Designing a minibinder for a phage tail fiber protein

The target is a phage tail fiber protein from Gammaproteobacteria, possibly a single domain of it: MSAFTDYLEDKLLRATLCGEPYTPPTKLYIALFTSPTYDLTGSGDEVLGNGYARIRVTFAVPAQDVDGDYQCVNDTDLRSPSPSTAAWGTITHFAIHDALTGGNRLYHGPLTTPRTIDVNDLFFIQTGDLKVKLS

The starting binder is: RKLTITLNLHVFSYSEVRAKAEVVSKDGEPTVERAKKVAKGLSDAEARAIINYAEDLLEERGEEVPEIDLEEVLQ

Modelled complex:
């Protein structure tokens, strides 16, 4: 299930209704999970070790799709920083975090298709393969 | 309003991608032309991955990295 996290929901309500500005993070990162993610940062089984690291992501400014809904998409191709050194398992979910390690989870959701990462594998994300849409 | 978040993740063998990237990055032929040859029959995602690694190989060798028009390669 795709969702805003509890952290981001709190920040958005404060910024839009309570006069409390939200300072956007300077860098965003994709985290990969082998189990479902939830709205609470730290939930789910993030991949650990074996060559895994979160990857930096940048987005194009929001644009409207054919239905008039605004969405952001990643504006560059992204890839694993190094090949896996052992199996990571089957990746089912991802999240967008505001830090390379730890930090706050902003968004999360399921992969379009679960993917198994075995030893000596790479992952790749084309420009536009990550989409965040409000409809 | 509904929030929809999607990620399309592609997975490839490192050894296979690296071997093809070395072909693309070889001397003696323009990298764009080698990229077209290697990309024949591959998905767009796999071709893009190979080109990314080929660019890294050229940079590591201190060689000029040509601007590769991916639309041209993926035609």
């Amino acid at each position: 299930m795709s969702a805003f996290t509890d952290y981001l929901e709190d920040k958005l309500l404060r910024a839009t209704l309570c006069g409390e500005p939200y300072t956007p993070p300077t860098k965003l990162y994709i985290a990969l999970f082998t189990s479902p993610t939830y709205d609470l940062t730290g939930s789910g089984d993030e991949v650990l070790g074996n060559g895994y690291a979160r990857i930096r992501v940048t987005f194009a400014v929001p644009a409207q799709d054919v239905d008039g809904d605004y969405q952001c998409v990643n504006d560059t191709d992204l890839r694993s920083p190094s090949p896996s050194t052992a199996a990571w398992g089957t990746i089912t979910h991802f999240a967008i975090h505001d830090a390379l390690t730890g930090g706050n989870r902003l968004y999360h959701g399921p992969l379009t298709t679960p993917r198994t990462i075995d030893v000596n594998d790479l992952f790749f994300i084309q420009t536009g393969d990550l989409k965040v849409k409000l409809s | 309003r509904k929030l929809t978040i999607t990620l399309n993740l592609h997975v490839f063998s490192y050894s296979e991608v690296r071997a093809k990237a070395e072909v693309v990055s070889k001397d003696g032929e323009p990298t764009v032309e080698r990229a077209k040859k290697v990309a024949k029959g591959l998905s767009d995602a796999e071709a893009r991955a190979i080109i990314n690694y080929a660019e890294d190989l050229l940079e590591e060798r201190g060689e000029e990295v040509p601007e590769i028009d991916l639309e041209e390669v993926l035609q």

All structures and outcomes here are predictions from a model, and none has been tested by experiment.

1. What does V11->K + R48->F do to the binder? V11, in its first strand, rests against target R115, I117 and D121, while R48, in its third helix, forms a salt bridge with target D77 and touches F124 and Q126. Predicted affinity is far lower than for the parent, the best design so far. K11 gains a salt bridge to target D121, but F48 keeps only F124, and nearby hydrogen bonds to target Q126 disappear. The new charge pair apparently cannot offset these losses, though either replacement could be responsible.

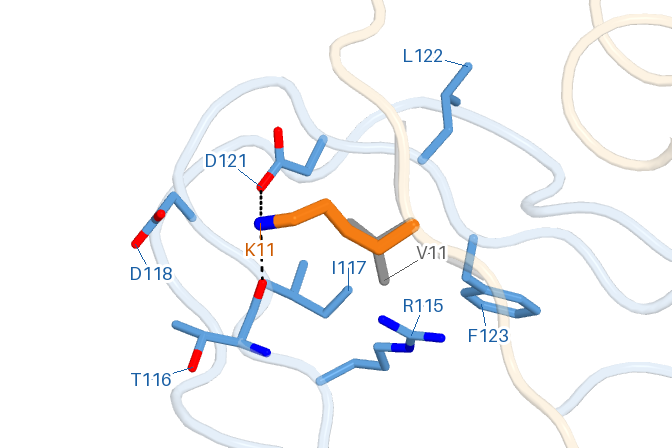
V11->K, with the old side chain in gray, the new one in orange and target residues, including R115, I117 and D121, in blue. The close-ups each come from a single predicted structure, whose polar contacts are dashed; a bond that most other predictions lack is treated as absent in the text.

2. How does K2->I + F12->I fare? Both strand residues make backbone hydrogen bonds, K2 with target S135 and F12 with target L122, and the F12 ring lies against target F124. Computed binding goes down. The backbone bonds survive, but I12 touches L122 instead of F124, suggesting that the lost ring contact matters.

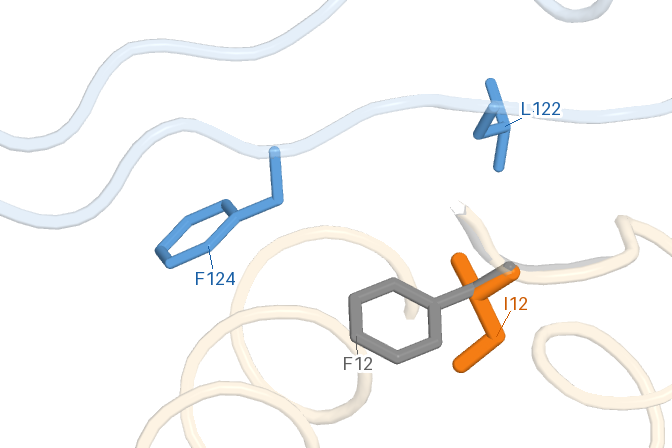
F12->I beside target L122 and F124.

3. What about K2->Q + L7->Y? K2 pairs with target S135, and L7 nestles among target F94, L111, I125 and L130 while hydrogen bonding to T112. The variant is expected to be a weaker binder. Q2 retains its bonds, but Y7 loses I125 and T112, and neighboring binder N8 and L9 lose contacts too. A bulky, polar-tipped ring probably fits this hydrophobic site poorly.

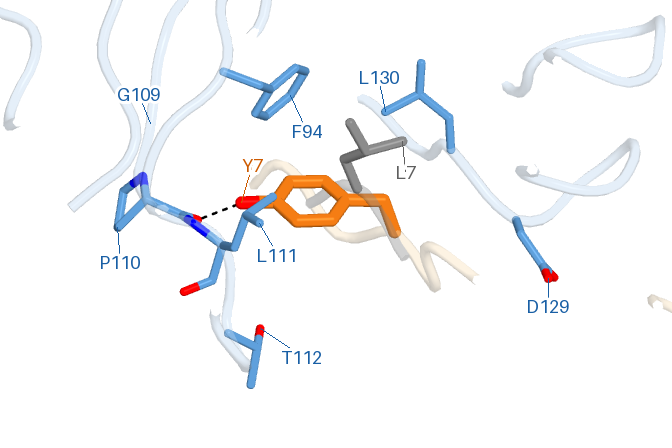
L7->Y with target F94, L111, T112 and L130.

4. What follows from L9->M + Y14->P? Strand residue L9 sits among target I91, L111, R115, F123 and I125. Y14, in the binder's first helix, touches target P83 and L122 and bonds to the N120 backbone. Predicted affinity is much lower, and the model cannot place the binder reliably. Losing leucine's shape or tyrosine's broad surface might explain this, but there are no dependable contacts to check.

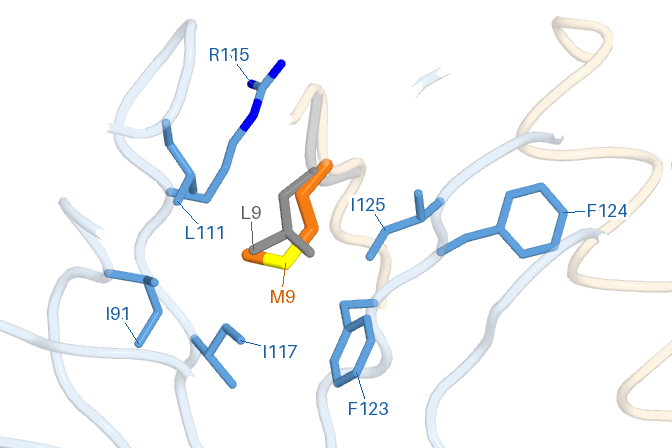
L9->M with target I91, L111, F123 and I125.

5. How does K2->A + H10->L compare with the parent? K2 bonds to target S135, while strand residue H10 pairs with target F124 and hydrogen bonds to Q126 and D129. It is inferior by the score. A2 keeps its backbone pairing but drops a bond to S135. L10 stays on F124, yet its hydrocarbon side chain cannot bond to Q126 or D129, a plausible cost.

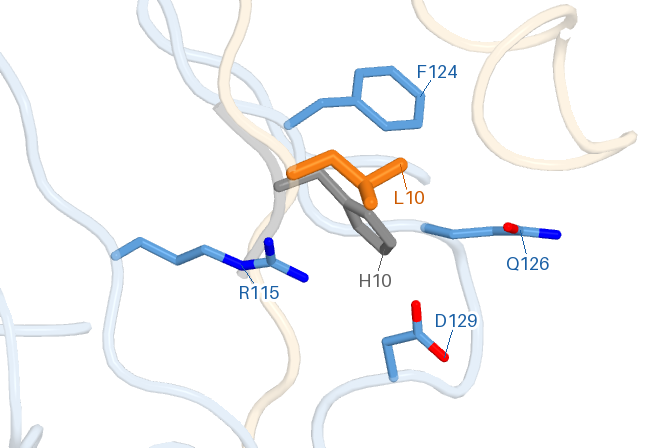
H10->L near target F124, Q126 and D129.

6. What happens with R1->K + Y53->E? R1, at the binder's tip, forms a salt bridge with target D69 and touches S135. Y53, in the third helix, leans on target R79 and L122. Computed binding is about the same. K1 only grazes S135 and E53 only grazes R79, so the original contacts seem dispensable.

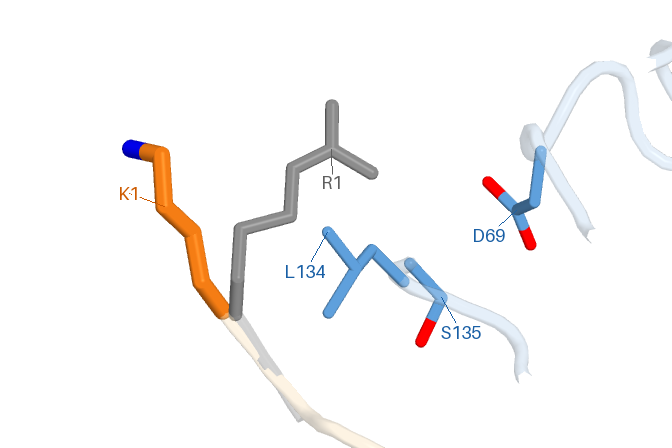
R1->K near target D69 and S135.

7. What is the effect of T6->D + A49->M? T6 pairs with the backbone of target K131, and A49, in the third helix, touches target F124. Predicted affinity is lower. D6 keeps the pairing and M49 additionally reaches target R79 and L122, but binder R1 and K2 lose contacts. Aspartate favors strands less than threonine does, which may loosen this end, although the methionine could also contribute.

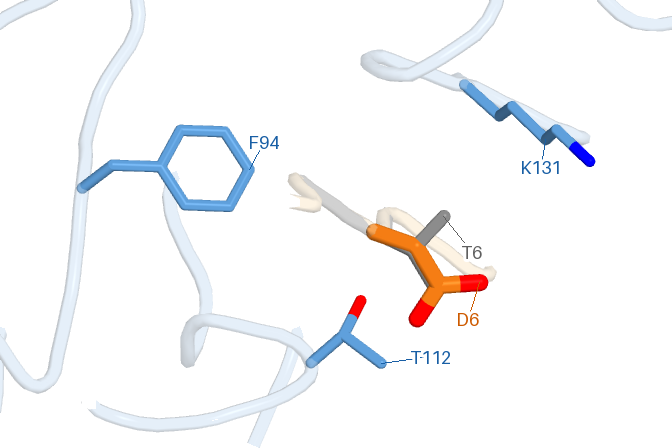
T6->D with target F94, T112 and K131.

8. What does N52->M do alone? N52, in the third helix, touches only target R79. Computed binding goes up, and this design becomes the parent. M52 lies across target D77, R79 and F124. Its longer, flexible, nonpolar side chain probably covers the F124 ring and the stems of the charged residues better than asparagine can.

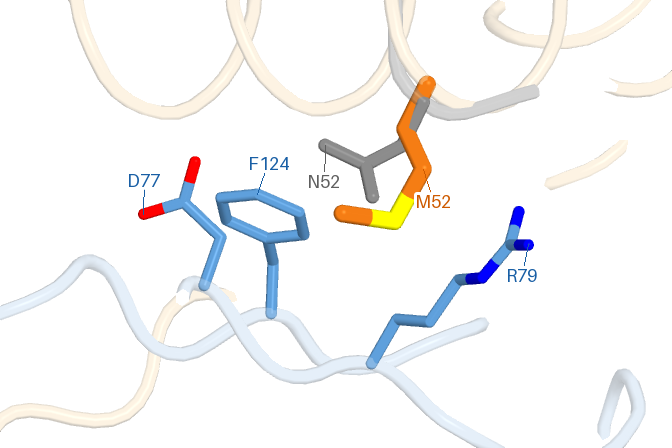
N52->M beside target D77, R79 and F124.

9. What comes of adding R1->G + I5->P? In this parent R1 just brushes target S135, while strand residue I5 bonds to target S2 and packs against it, F94, Y107 and V132. The result is expected to be a stronger binder, and both replacements are carried forward. G1 still hardly touches the target, P5 contacts only target S2 and H108, and binder L7 loses a bond to target T112. These contacts do not explain the gain, and neither replacement can be credited separately.

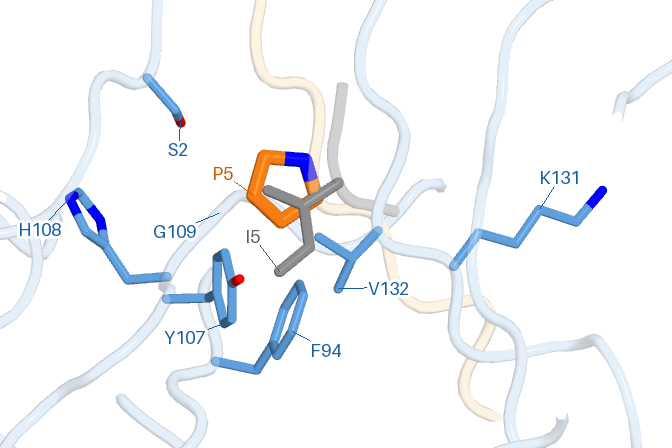
I5->P with target S2, F94, Y107, H108 and V132.

10. Does E64->D change anything? E64 lies in a binder loop and has no lasting contact with the target. Predicted affinity is essentially unchanged, and the parent stays. D64 also makes no steady contact, so shortening this acidic side chain presumably leaves the interface alone.

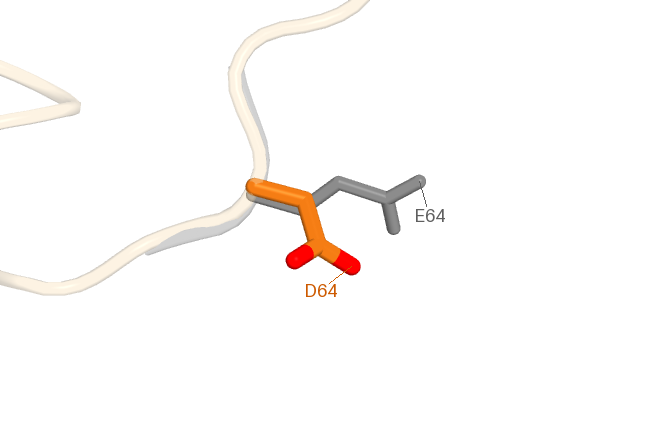
E64->D, with no target residue near enough to be drawn.

11. Where does N8->P + A49->L lead? Strand residue N8 hydrogen bonds to target T112 and pairs with the D129 backbone, while A49 touches target F124. The variant is inferior by the score. L49 extends to target R79 and L122, and P8 touches T112 and D129 but bonds to neither. Proline has no backbone NH to donate, so interrupted strand pairing is a likely cause.

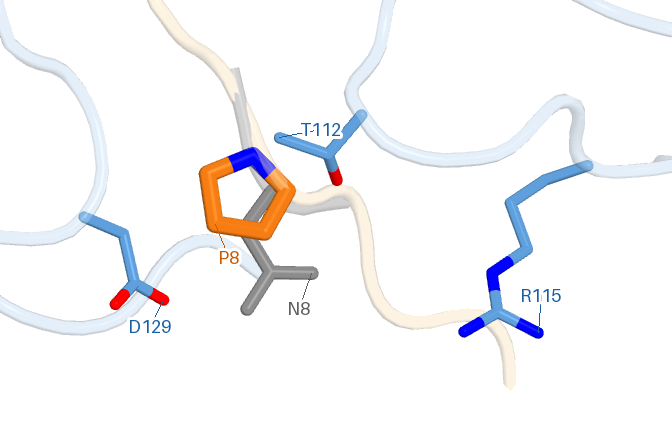
N8->P near target T112, R115 and D129.

12. What about A49->Q by itself? The alanine's methyl group rests on target F124. Computed binding goes down sharply, and no trustworthy arrangement of the complex emerges. Methionine and leucine both found room here, so the trouble may be a polar amide against a hydrophobic surface more than size alone.

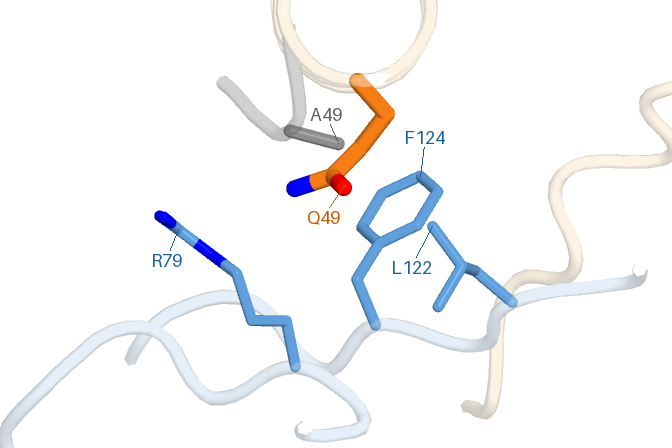
A49->Q with target R79, L122 and F124.

13. How does the binder respond to L3->N + H10->F? Strand residue L3 packs against target A3, F4, Y107 and L134, and H10 bonds to target Q126 and D129. Predicted affinity is lower. N3 leaves the hydrophobic patch to bond with target D69 and S135, and binder K2 and T4 lose their backbone pairing. F10, like L10 earlier, forfeits histidine's side-chain bonds. Both the displaced strand end and the missing polar contacts could contribute.

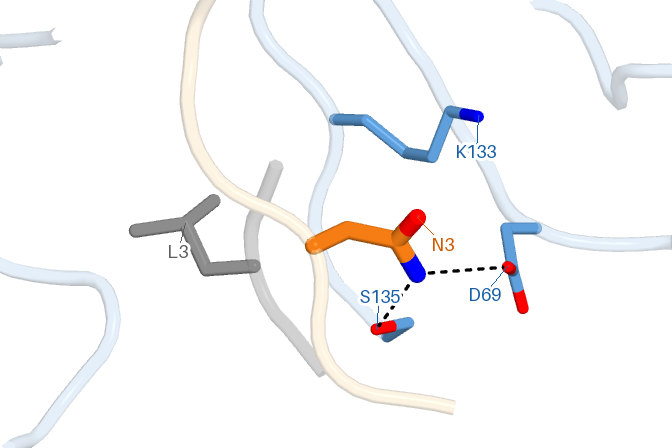
L3->N with target D69, K133 and S135, the old binder overlaid on the new pose.

14. What does A49->L + Y53->M bring? These third-helix residues touch the target at F124 and at R79 and L122, respectively. The design is about level with the parent by the score and is not kept. L49 adds target R79, while M53 scarcely reaches L122. Leucine thus seems tolerable at 49, which points toward P8 as the problem in trial 11.

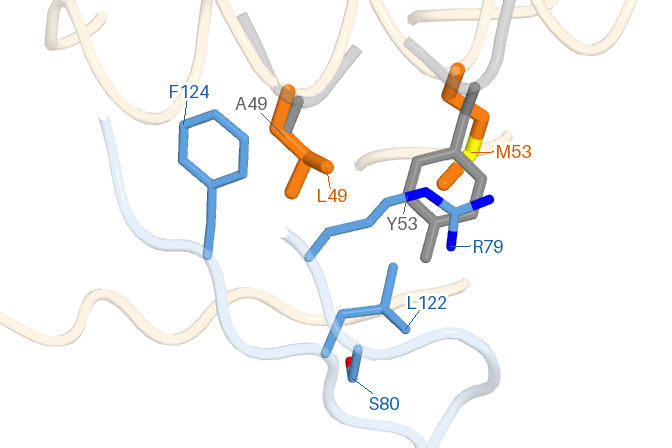
A49->L + Y53->M with target R79, L122 and F124.

15. How does R48->H turn out? R48 forms a salt bridge with target D77 and lies along F124 and Q126. It is expected to give a weaker binder. H48 hydrogen bonds to D77 and still touches F124, but the salt bridge and the Q126 contact are gone. As trial 1 hinted, arginine's charge and reach appear to suit this site better than a ring does.

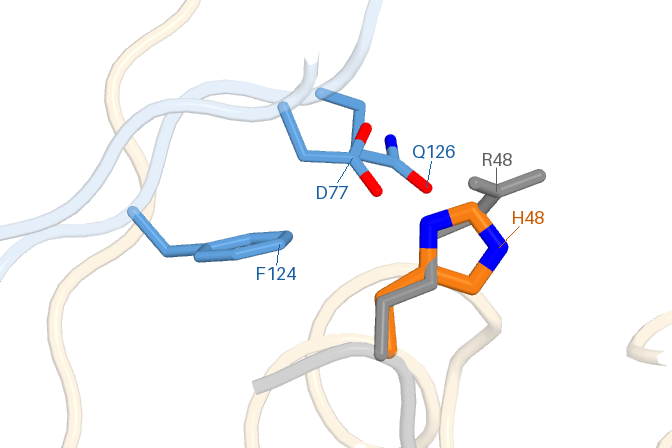
R48->H beside target D77, F124 and Q126.

16. What does Y53->E do on its own? The tyrosine rests against target R79 and L122. Computed binding holds roughly steady, and the parent is retained. E53 forms a salt bridge with R79, but L122 loses its packing with binder positions 12, 17 and 53. The gain and losses may cancel.

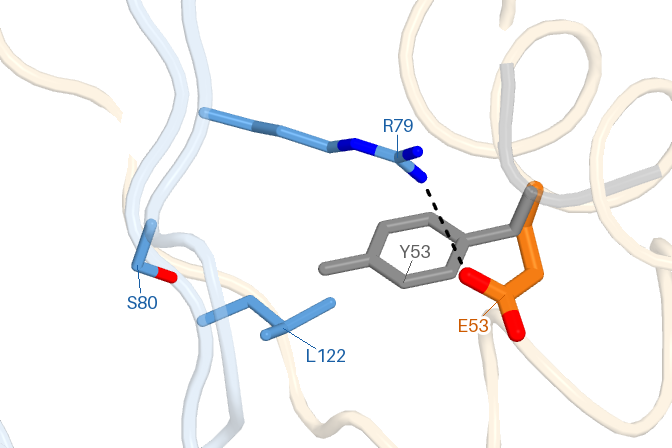
Y53->E near target R79, S80 and L122.

17. What results from F12->L + V17->F? F12 now packs on both target L122 and F124, and V17, in the first helix, also touches L122. Predicted affinity is far lower. L12 keeps only its backbone bond, F17 still touches L122, and binder S15 loses its bond to target N120. The result echoes trial 2 in suggesting a need for the ring at 12, though crowding by F17 may add to the drop.

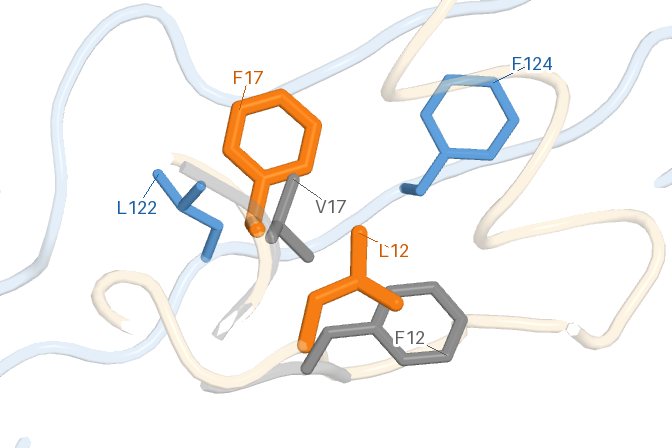
F12->L + V17->F with target L122 and F124.

18. Does K2->R make a difference? K2 touches target M1 and bonds to S135 through its backbone. The variant is expected to bind about as well as the parent and is not adopted. R2 loses M1 but keeps the S135 bonds, as did isoleucine and glutamine, suggesting that this position works mainly through its backbone.

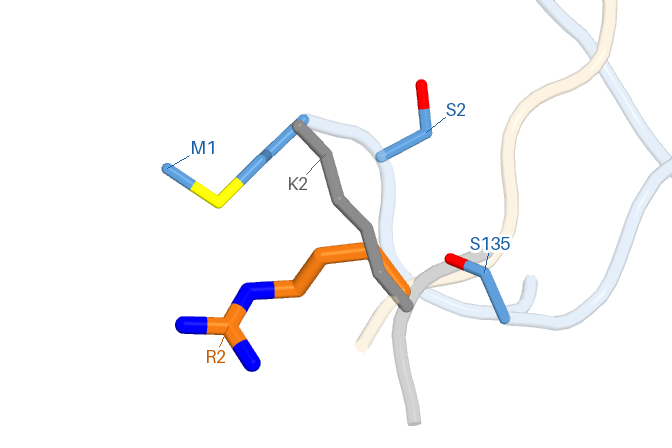
K2->R near target M1, S2 and S135.

19. What is the outcome of S13->E + M52->I? Strand residue S13 lightly touches target N120 and D121, and M52 spans target D77, R79 and F124. Computed binding goes down. E13 gains a hydrogen bond to N120 and I52 touches the same residues as methionine, so the contacts offer little explanation. An acid near target D121, or a β-branched residue in the helix, might be unfavorable.

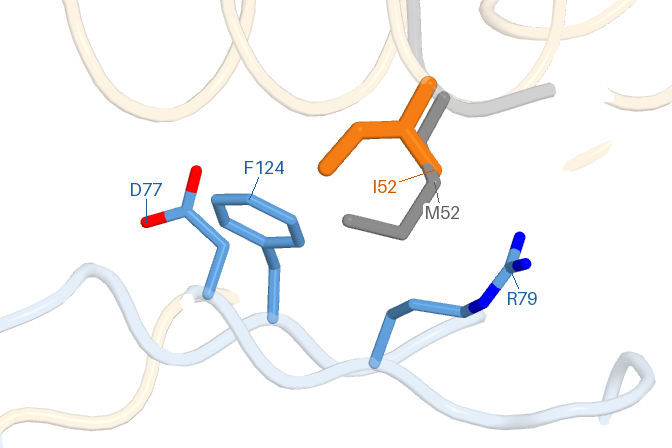
M52->I beside target D77, R79 and F124.

The best design is the one from trial 9, which carries R1->G + I5->P + N52->M and has a higher predicted affinity than the start: GKLTPTLNLHVFSYSEVRAKAEVVSKDGEPTVERAKKVAKGLSDAEARAIIMYAEDLLEERGEEVPEIDLEEVLQ

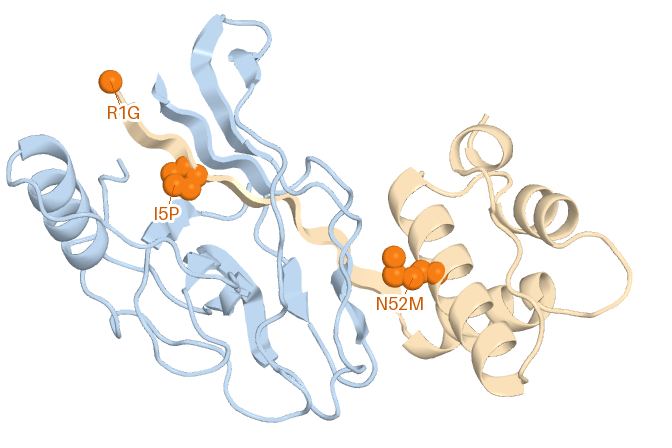
The whole final complex, with the target in pale blue, the binder in pale orange and side chains that differ from the start as orange spheres.

For this target, the predictions favor a binder strand that pairs with the backbone from target L122 to S135 and fills the adjoining hydrophobic sites. The favored side chains are leucine at binder positions 3, 7 and 9, valine at 11, phenylalanine at 12 over target L122 and F124, and tyrosine at 14 near target P83. Histidine at 10 supplies hydrogen bonds to target Q126 and D129. These preferences all rest on paired replacements, so each is tentative.

Single replacements give clearer evidence for the third helix. There the predictions favor arginine at 48 for target D77, a nonpolar residue such as alanine at 49 against target F124, and methionine at 52 across target D77, R79 and F124. Binder positions 1, 2, 53 and 64 appear more permissive.

The predictions argue against glutamine at 49, rings at 48 and, less certainly, polar groups at 3 or 7 and loss of the ring at 12. Proline depends on its place: it belongs to the best design at 5, but accompanies lower computed binding at 8 and 14, where the original residues pair with the target's backbone. A new salt bridge or hydrogen bond is no guarantee of higher predicted affinity, especially when existing contacts are lost with it.